Interviewer: The target is the transcription elongation factor GreA from Bacillota, or possibly one domain of it: MYKFTLSKPVFENLLMHIVNIEHDKNNLVDEYFPEKTKERHRFKNMLDNYIEKIDFLIGNHLNVSENADNKLPFVVINSVVDILDMNTNDIFCRRIVTPENNKETGDVSIFSPLGKSLLLKKVGDEVMVNTPAGKRKYKIQSVRLDN

The starting design is a 94-residue minibinder: SAKEELKELLKKNGKELFFVDPEELREELAKVFGEEKLAKLFKMQEAQSYEEAAELFAEVFGKKPEEDPKLFEKALRFVFEGSYEELEELVEEQ

This is the structural model for those sequences.
């Protein structure tokens, strides 16, 4: 079984991240979607799926080592993603963030079309991003967590 | 007014834009940019060269990319990635 290897500080950050989301789930749902709408239910389901996938990853597929490459099999919040624009064959890099942490040029919010389309997608997946200008196809080349 | 309404939507409802149909957003954008400028902005997605993208950008914003490289990058990111956070500055330039 192929396993992904994280350094100890990066693994601890991932653990803290998921613990915080689990603890604050209802507050996050209320903060982003305070009214009882279909969008609120969809967001809550997305958070539940997010938590479940990361819990499964941690329990089944991660090793900790001093000589880790810090790569992951799928996109998570705070990960750095190398992305192929399939129309131009250019590769670019984005850090996946929540809206309140979108502070740098290379950041992309999970609430943007690109960020939304990438979250939880696997390395090698092709994603279709639906923008007001039109649809565009990208391929996930790699995912990692930085310190 | 239309500009102010869209800016308030972007600030208050960025989360709601998460699920919004891009075509519905296009209609609000057309009120701000005008149909002709919006069509040129969107045509940047289909540009075959840097020069073509730069000409379209200049027609929409009245500047060459070298005059405002951050705005040019934001326009490209919006058009190719749909980065709604970038949209606030693009709207402000109108």
């Amino acid at each position: 079984m192929y396993k992904f290897t994280l350094s100890k500080p990066v693994f601890e950050n991932l653990l803290m991240h998921i613990v915080n989301i689990e603890h604050d789930k209802n507050n996050l749902v209320d903060e982003y979607f305070p009214e009882k709408t279909k969008e609120r239910h969809r967001f809550k389901n997305m958070l539940d799926n997010y938590i479940e996938k990361i819990d499964f990853l941690i329990g089944n597929h991660l090793n900790v080592s001093e000589n880790a490459d810090n790569k992951l099999p799928f996109v998570v919040i705070n990960s750095v993603v190398d992305i192929l624009d399939m129309n131009t064959n250019d590769i670019f890099c984005r850090r996946i963030v929540t809206p309140e942490n979108n502070k740098e040029t290379g950041d992309v919010s999970i609430f943007s079309p690109l960020g939304k389309s990438l979250l939880l997608k696997k390395v090698g997946d092709e994603v279709m991003v639906n923008t007001p200008a039109g649809k565009r196809k990208y391929k996930i080349q790699s995912v990692r967590l930085d310190n | 007014s239309a500009k102010e309404e869209l800016k308030e939507l972007l600030k208050k409802n960025g989360k709601e834009l998460f699920f919004v149909d891009p075509e519905e957003l296009r209609e609000e954008l057309a009120k701000v940019f005008g149909e002709e400028k919006l069509a040129k902005l969107f045509k940047m997605q289909e540009a075959q060269s840097y020069e073509e993208a730069a000409e379209l950008f200049a027609e929409v914003f009245g500047k060459k990319p070298e005059e405002d490289p951050k705005l040019f990058e934001k326009a490209l990111r919006f058009v190719f990635e749909g980065s709604y956070e970038e949209l606030e500055e693009l709207v402000e330039e109108q």

Where do they meet?

Designer: Binder helices 2, 3 and 5 gather around the target's N130 to R136 stretch, which includes P132 and A133. Helix 5 also reaches target R94 and L114, while a binder loop carrying F18 and F19 lies against target F33, F111 and K116. Every structure and binding change here is computed from modelled interfaces, and none is measured.

Interviewer: Each mutant is compared with the template, the best design so far. What happens with S83L, at a binder loop serine that grazes target S112?

Designer: The mutant underperforms in silico, and the model cannot place it reliably. Leucine may be too bulky for this loop, though so faint a contact explains little.

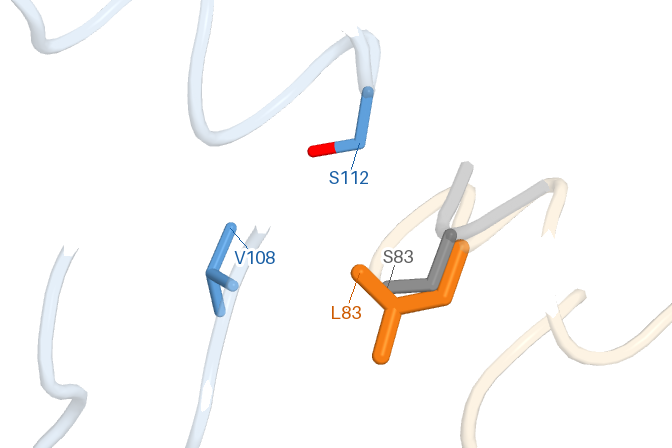
S83L near target V108 and S112, with the old side chain gray, the new one orange and target residues blue. These views use one predicted model apiece and draw its polar contacts as dashes; only those that persist from model to model count as bonds in the text.

Interviewer: And E16A? That loop glutamate has no lasting contact with the target.

Designer: It is expected to be a stronger binder and becomes the template. A16 brushes target F33, and binder Q45 gains a hydrogen bond to target T131. Removing a charge beside an aromatic patch may help the binder settle.

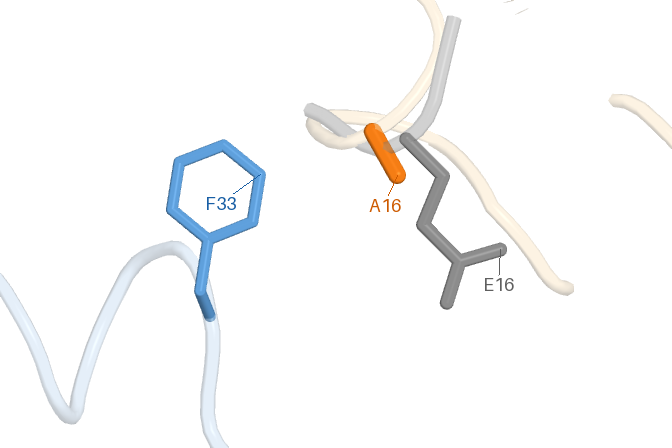
E16A beside target F33.

Interviewer: Now Q45G, F80P and E81F together. What do the old residues do?

Designer: Q45, in helix 3, hydrogen-bonds to target T131, G134 and R136. In helix 5, F80 rests on target R136 and its backbone bonds to Y138, while E81 forms a salt bridge with target R94 and both packs against L114 and pairs with its backbone. The mutant underperforms badly in silico, with no dependable pose. Several polar links are at stake and proline can disrupt a helix, so I cannot single out one edit.

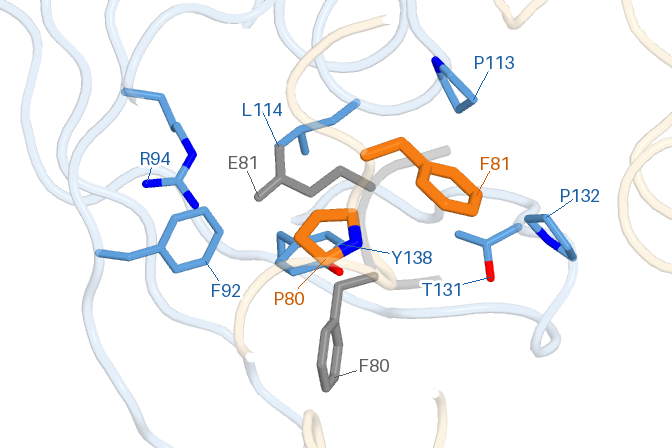
E81F and F80P with target R94, L114 and Y138.

Interviewer: What about F42L, R77I and Y84F?

Designer: F42, in helix 3, covers target P132 and A133. R77, in helix 5, lies against the like-charged target R94 and hydrogen-bonds to the backbone of T105 and D107. Y84, in helix 6, sits on target P113 and P132. This is expected to be a much weaker binder, and its placement is uncertain. Isoleucine's side chain cannot donate hydrogen bonds, which is one possible cause among the three edits.

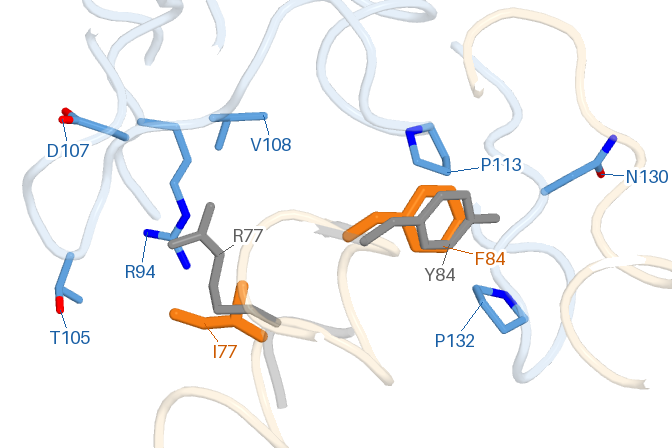
R77I and Y84F with target T105, D107, P113 and P132.

Interviewer: Suppose we combine F42N, V79K and E81Y. F42 and E81 are familiar, but what does V79 touch?

Designer: Its backbone, in helix 5, hydrogen-bonds to target T131. In silico the mutant underperforms by a wide margin and finds no convincing position. It gives up a nonpolar cover for P132 and the acid facing R94, and either loss could matter.

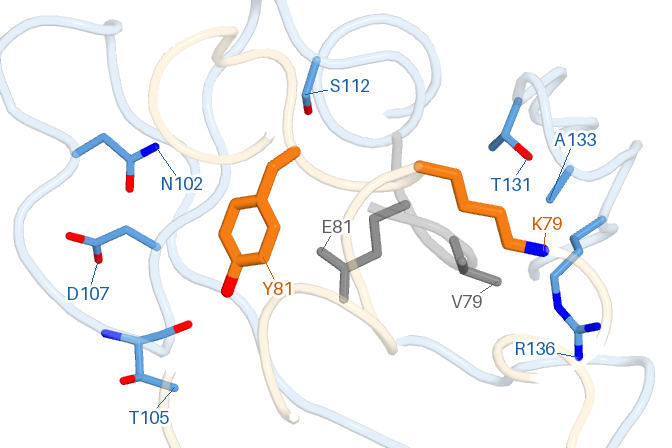
E81Y and V79K, laid onto the earlier design's pose, near target D107, T131 and R136.

Interviewer: How about V79F, E81R and E85L?

Designer: Besides V79's bond to T131 and E81's salt bridge, this involves E85 in helix 6, which hydrogen-bonds to target S109. It is expected to be a far weaker binder, without a trustworthy pose. Arginine facing R94 could turn attraction into repulsion, but the other edits may contribute.

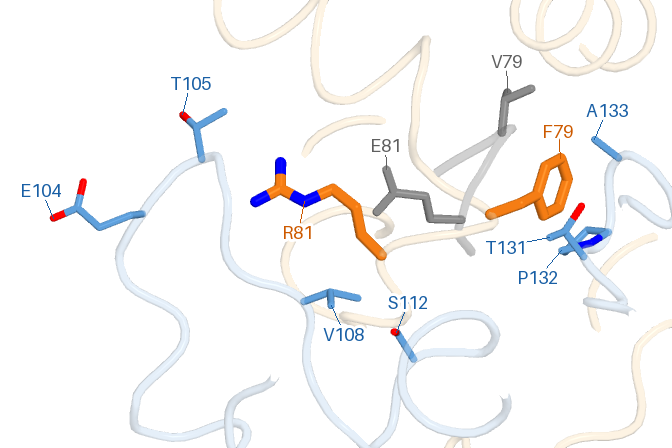
E81R and V79F, laid onto the earlier design's pose, near target V108, S112 and T131.

Interviewer: Take P22Y alone. The proline, in helix 2, packs against target N130.

Designer: That underperforms in silico, and the model is unsure where the binder sits. The ring may be hard to accommodate in this particular template, but the contacts don't show why.

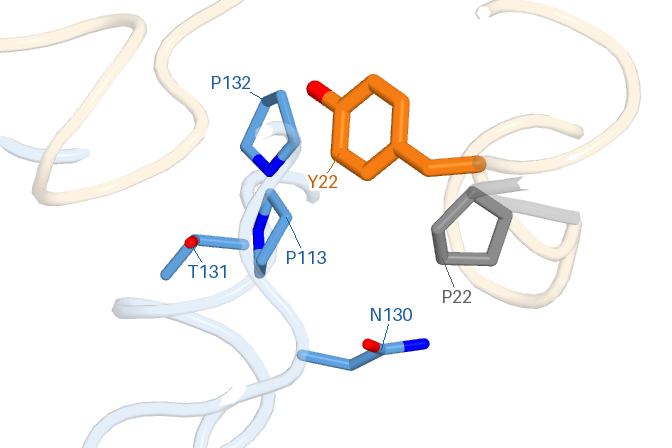
P22Y near target N130, T131 and P132.

Interviewer: And P22A with R77K and F80R? Those positions touch target N130, the T105 and D107 backbone, and R136 and Y138, respectively.

Designer: This is expected to be a much stronger binder, so all three edits enter the template. A22 lightly touches target P132. K77 keeps the backbone bonds and remains near R94, though no longer packed against it. R80 preserves both the packing on R136 and the bond to Y138, despite adding a like charge. Arginines can stack, which may make that tolerable, but these contacts neither explain so large a gain nor assign it to one edit.

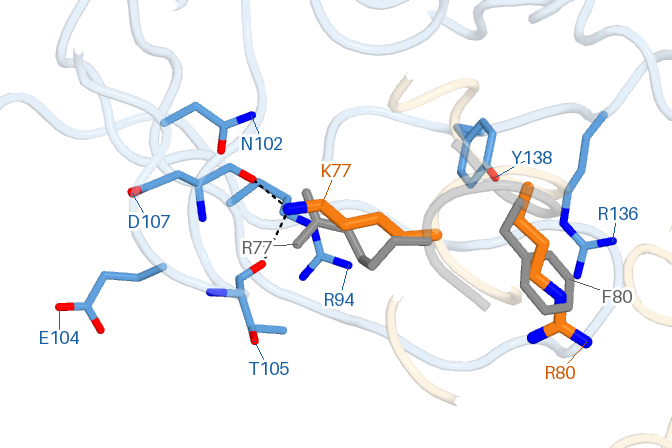
R77K and F80R with target R94, T105, D107, R136 and Y138.

Interviewer: What of R26W with R80L? R26, in helix 2, has no persistent target contact, and R80 lies on R136.

Designer: The mutant underperforms heavily in silico and has no reliable pose. Phenylalanine and arginine both offer R136 a flat face, which leucine lacks. The bulky tryptophan could equally be responsible.

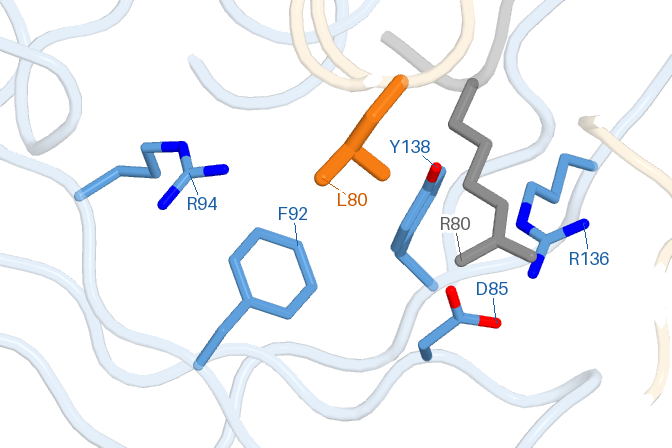
R80L, laid onto the earlier design's pose, near target R94, R136 and Y138.

Interviewer: Then L29I, F42L and E81R?

Designer: L29, in helix 2, just reaches target P132, F42 covers that proline, and E81 pairs with R94. A much weaker binder is expected, and the model cannot settle on a complex. Charge reversal at 81 is again a suspect, although altered packing around P132 may also count.

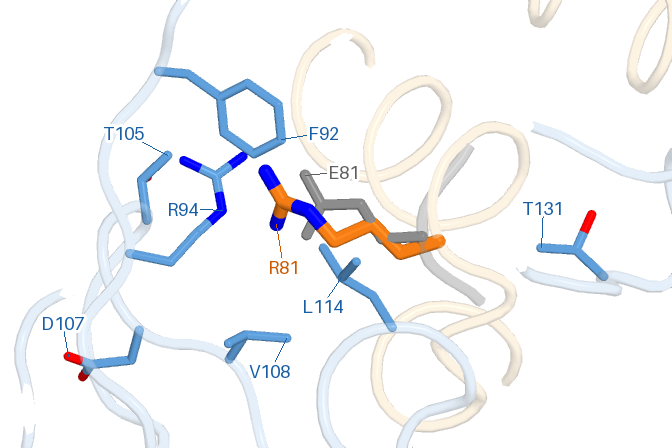
E81R, laid onto the earlier design's pose, near target R94 and L114.

Interviewer: What does F42M do by itself, at that contact with P132 and A133?

Designer: It performs about the same in silico, so the template keeps F42. Methionine packs on the same two residues, suggesting that a flexible nonpolar chain can stand in for the ring.

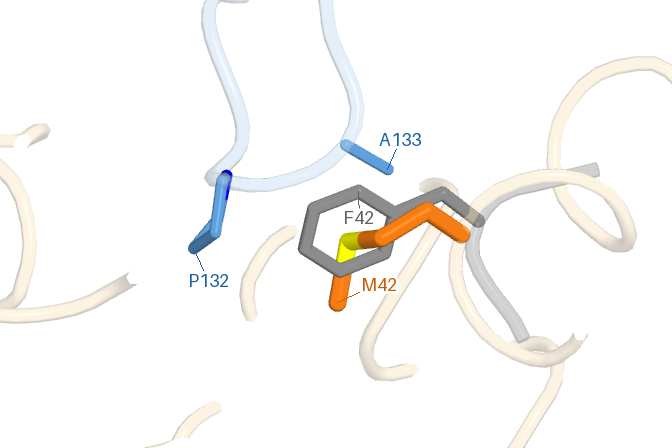
F42M against target P132 and A133.

Interviewer: And F18D? That loop phenylalanine packs against target M46, F111 and K116.

Designer: Predicted binding is essentially unchanged, and F18 stays. Aspartate loses the packing but forms a salt bridge with K116, so the two effects may roughly cancel.

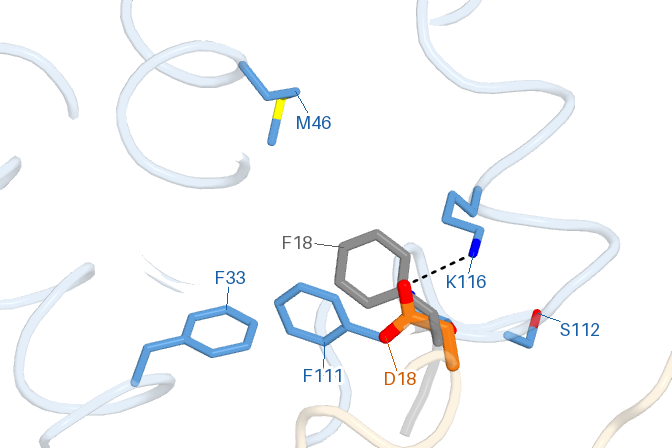
F18D with target M46, F111 and K116.

Interviewer: Consider E81Q alone, at the residue that meets R94 and L114.

Designer: It is expected to be a far weaker binder, with no pose the model trusts. Glutamine has nearly the same shape and could still make the backbone bond, so the missing negative charge is the likely cause. Its loss might also account for the earlier mutants edited here.

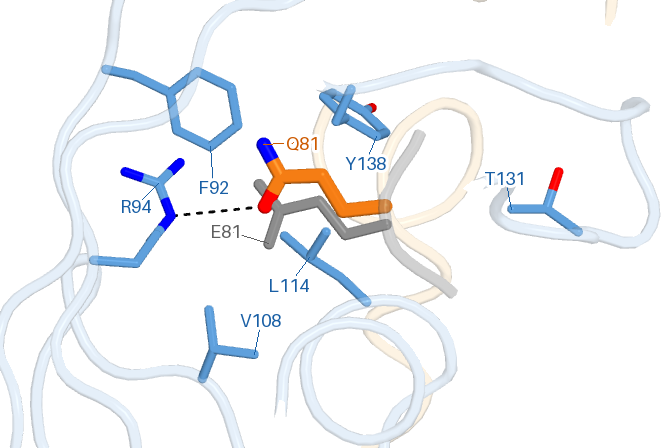
E81Q near target R94 and L114.

Interviewer: What if F19D and F42D accompany E81Q?

Designer: F19, in the loop, lies against target F33, E39, R42 and F43, while binder F42 covers P132 and E81 holds R94. The mutant underperforms severely in silico, and its position is unresolved. Acids seem poorly suited to those packing roles, but E81Q alone already causes a large drop, so we learn little about them.

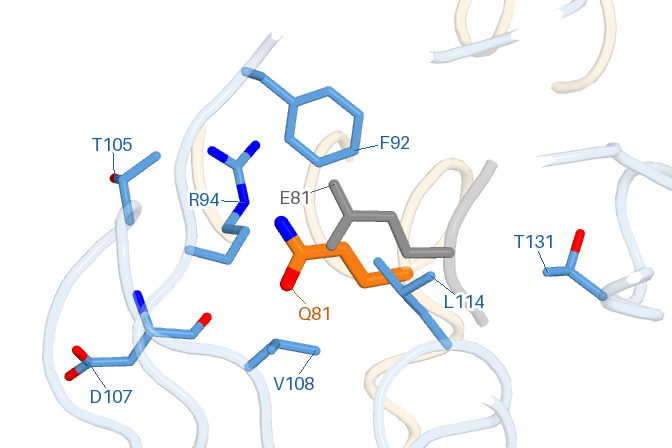
E81Q with target R94, V108 and L114.

Interviewer: How does A22Y with E28M fare? Both are in helix 2, where A22 skims target P132 and E28 makes no regular contact.

Designer: It outperforms the template in silico, and both edits carry forward. Y22 packs along target N130, T131 and P132 and hydrogen-bonds to the N130 backbone. Binder R26 gains a bond to the P132 backbone, while M28 still has no steady partner. Tyrosine's contacts look useful, yet it underperformed at this position earlier. Its value may depend on the changes at 77 and 80 or on M28, or the gain may come from M28 itself.

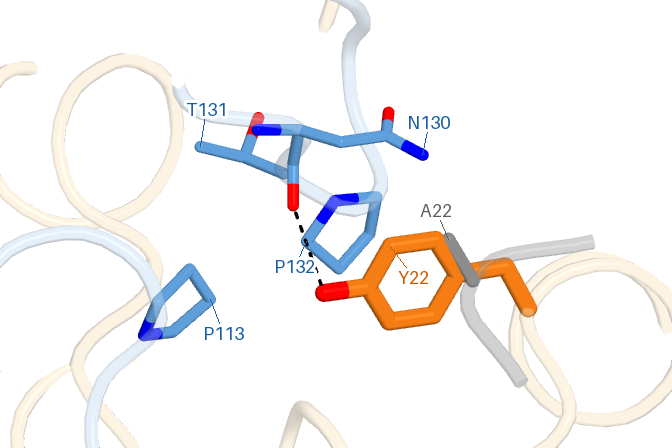
A22Y against target N130, T131 and P132.

Interviewer: And E81R by itself on this template, where the glutamate still meets R94 and L114?

Designer: A far weaker binder is expected, and no credible pose emerges. Arginine removes the salt bridge and would put a positive charge beside R94. Together with glutamine's result, that points to a need for an acid.

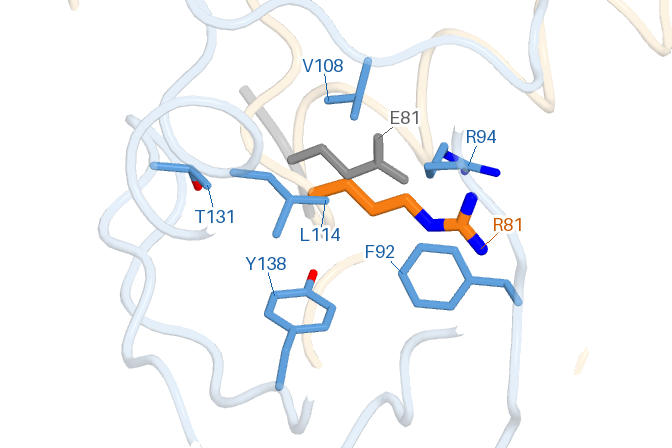
E81R, laid onto the earlier design's pose, near target R94 and L114.

Interviewer: What about G82V? That loop glycine lightly touches target S112, P113, T131 and P132.

Designer: The mutant underperforms sharply in silico, leaving its placement in doubt. With the target close on several sides, there is probably no room for valine. Glycine may also permit a backbone turn that valine resists.

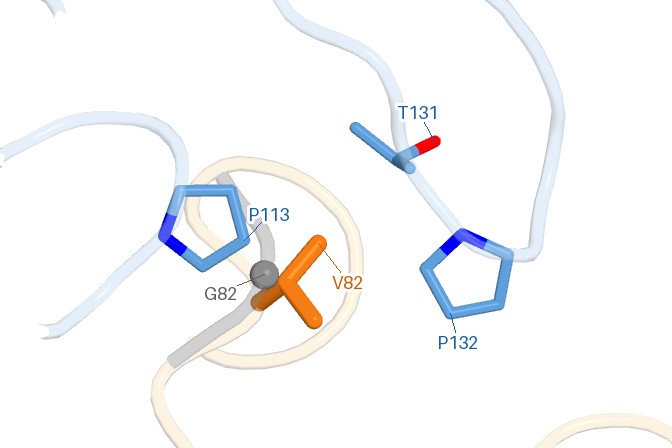
G82V among target P113, T131 and P132.

Interviewer: Which design comes out best overall?

Designer: The one carrying E16A, P22Y, E28M, R77K and F80R relative to the start. It is expected to be a much stronger binder than the starting design, and its interface is predicted with confidence.

Its sequence is: SAKEELKELLKKNGKALFFVDYEELREMLAKVFGEEKLAKLFKMQEAQSYEEAAELFAEVFGKKPEEDPKLFEKALKFVREGSYEELEELVEEQ

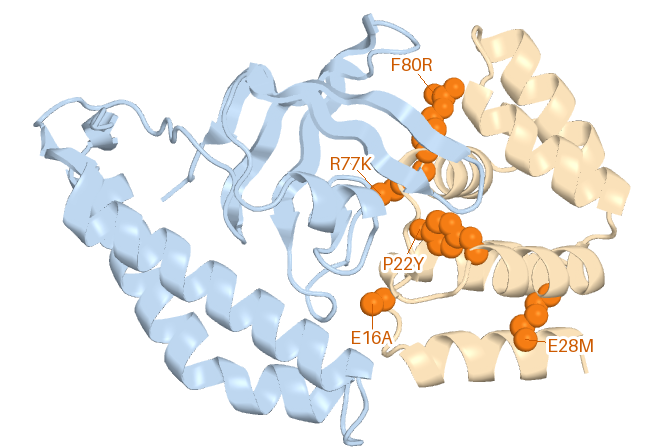
The whole final complex, with the target pale blue, the binder pale orange and side chains that differ from the start as orange spheres.

Interviewer: So what does this target want from a binder?

Designer: The predictions most clearly favor glutamate at binder position 81, facing target R94, followed by glycine at 82. Around target P132 and A133 they favor nonpolar packing from binder L25, F78 and either phenylalanine or methionine at 42, with Y22 alongside in the final setting. Binder Q45 and the V79 backbone hydrogen-bond to target T131, though neither is tested alone. Lysine at 77, bonding to the target's backbone, and arginine at 80, lying on R136, are favored as part of a group with an edit at 22.

In the binder loop, the predictions prefer alanine to glutamate at 16. They accept either phenylalanine or aspartate at 18, beside target K116, and F19 remains against target F33. They argue against neutralizing or reversing the charge at 81, and against adding bulk as valine at 82 or leucine at 83.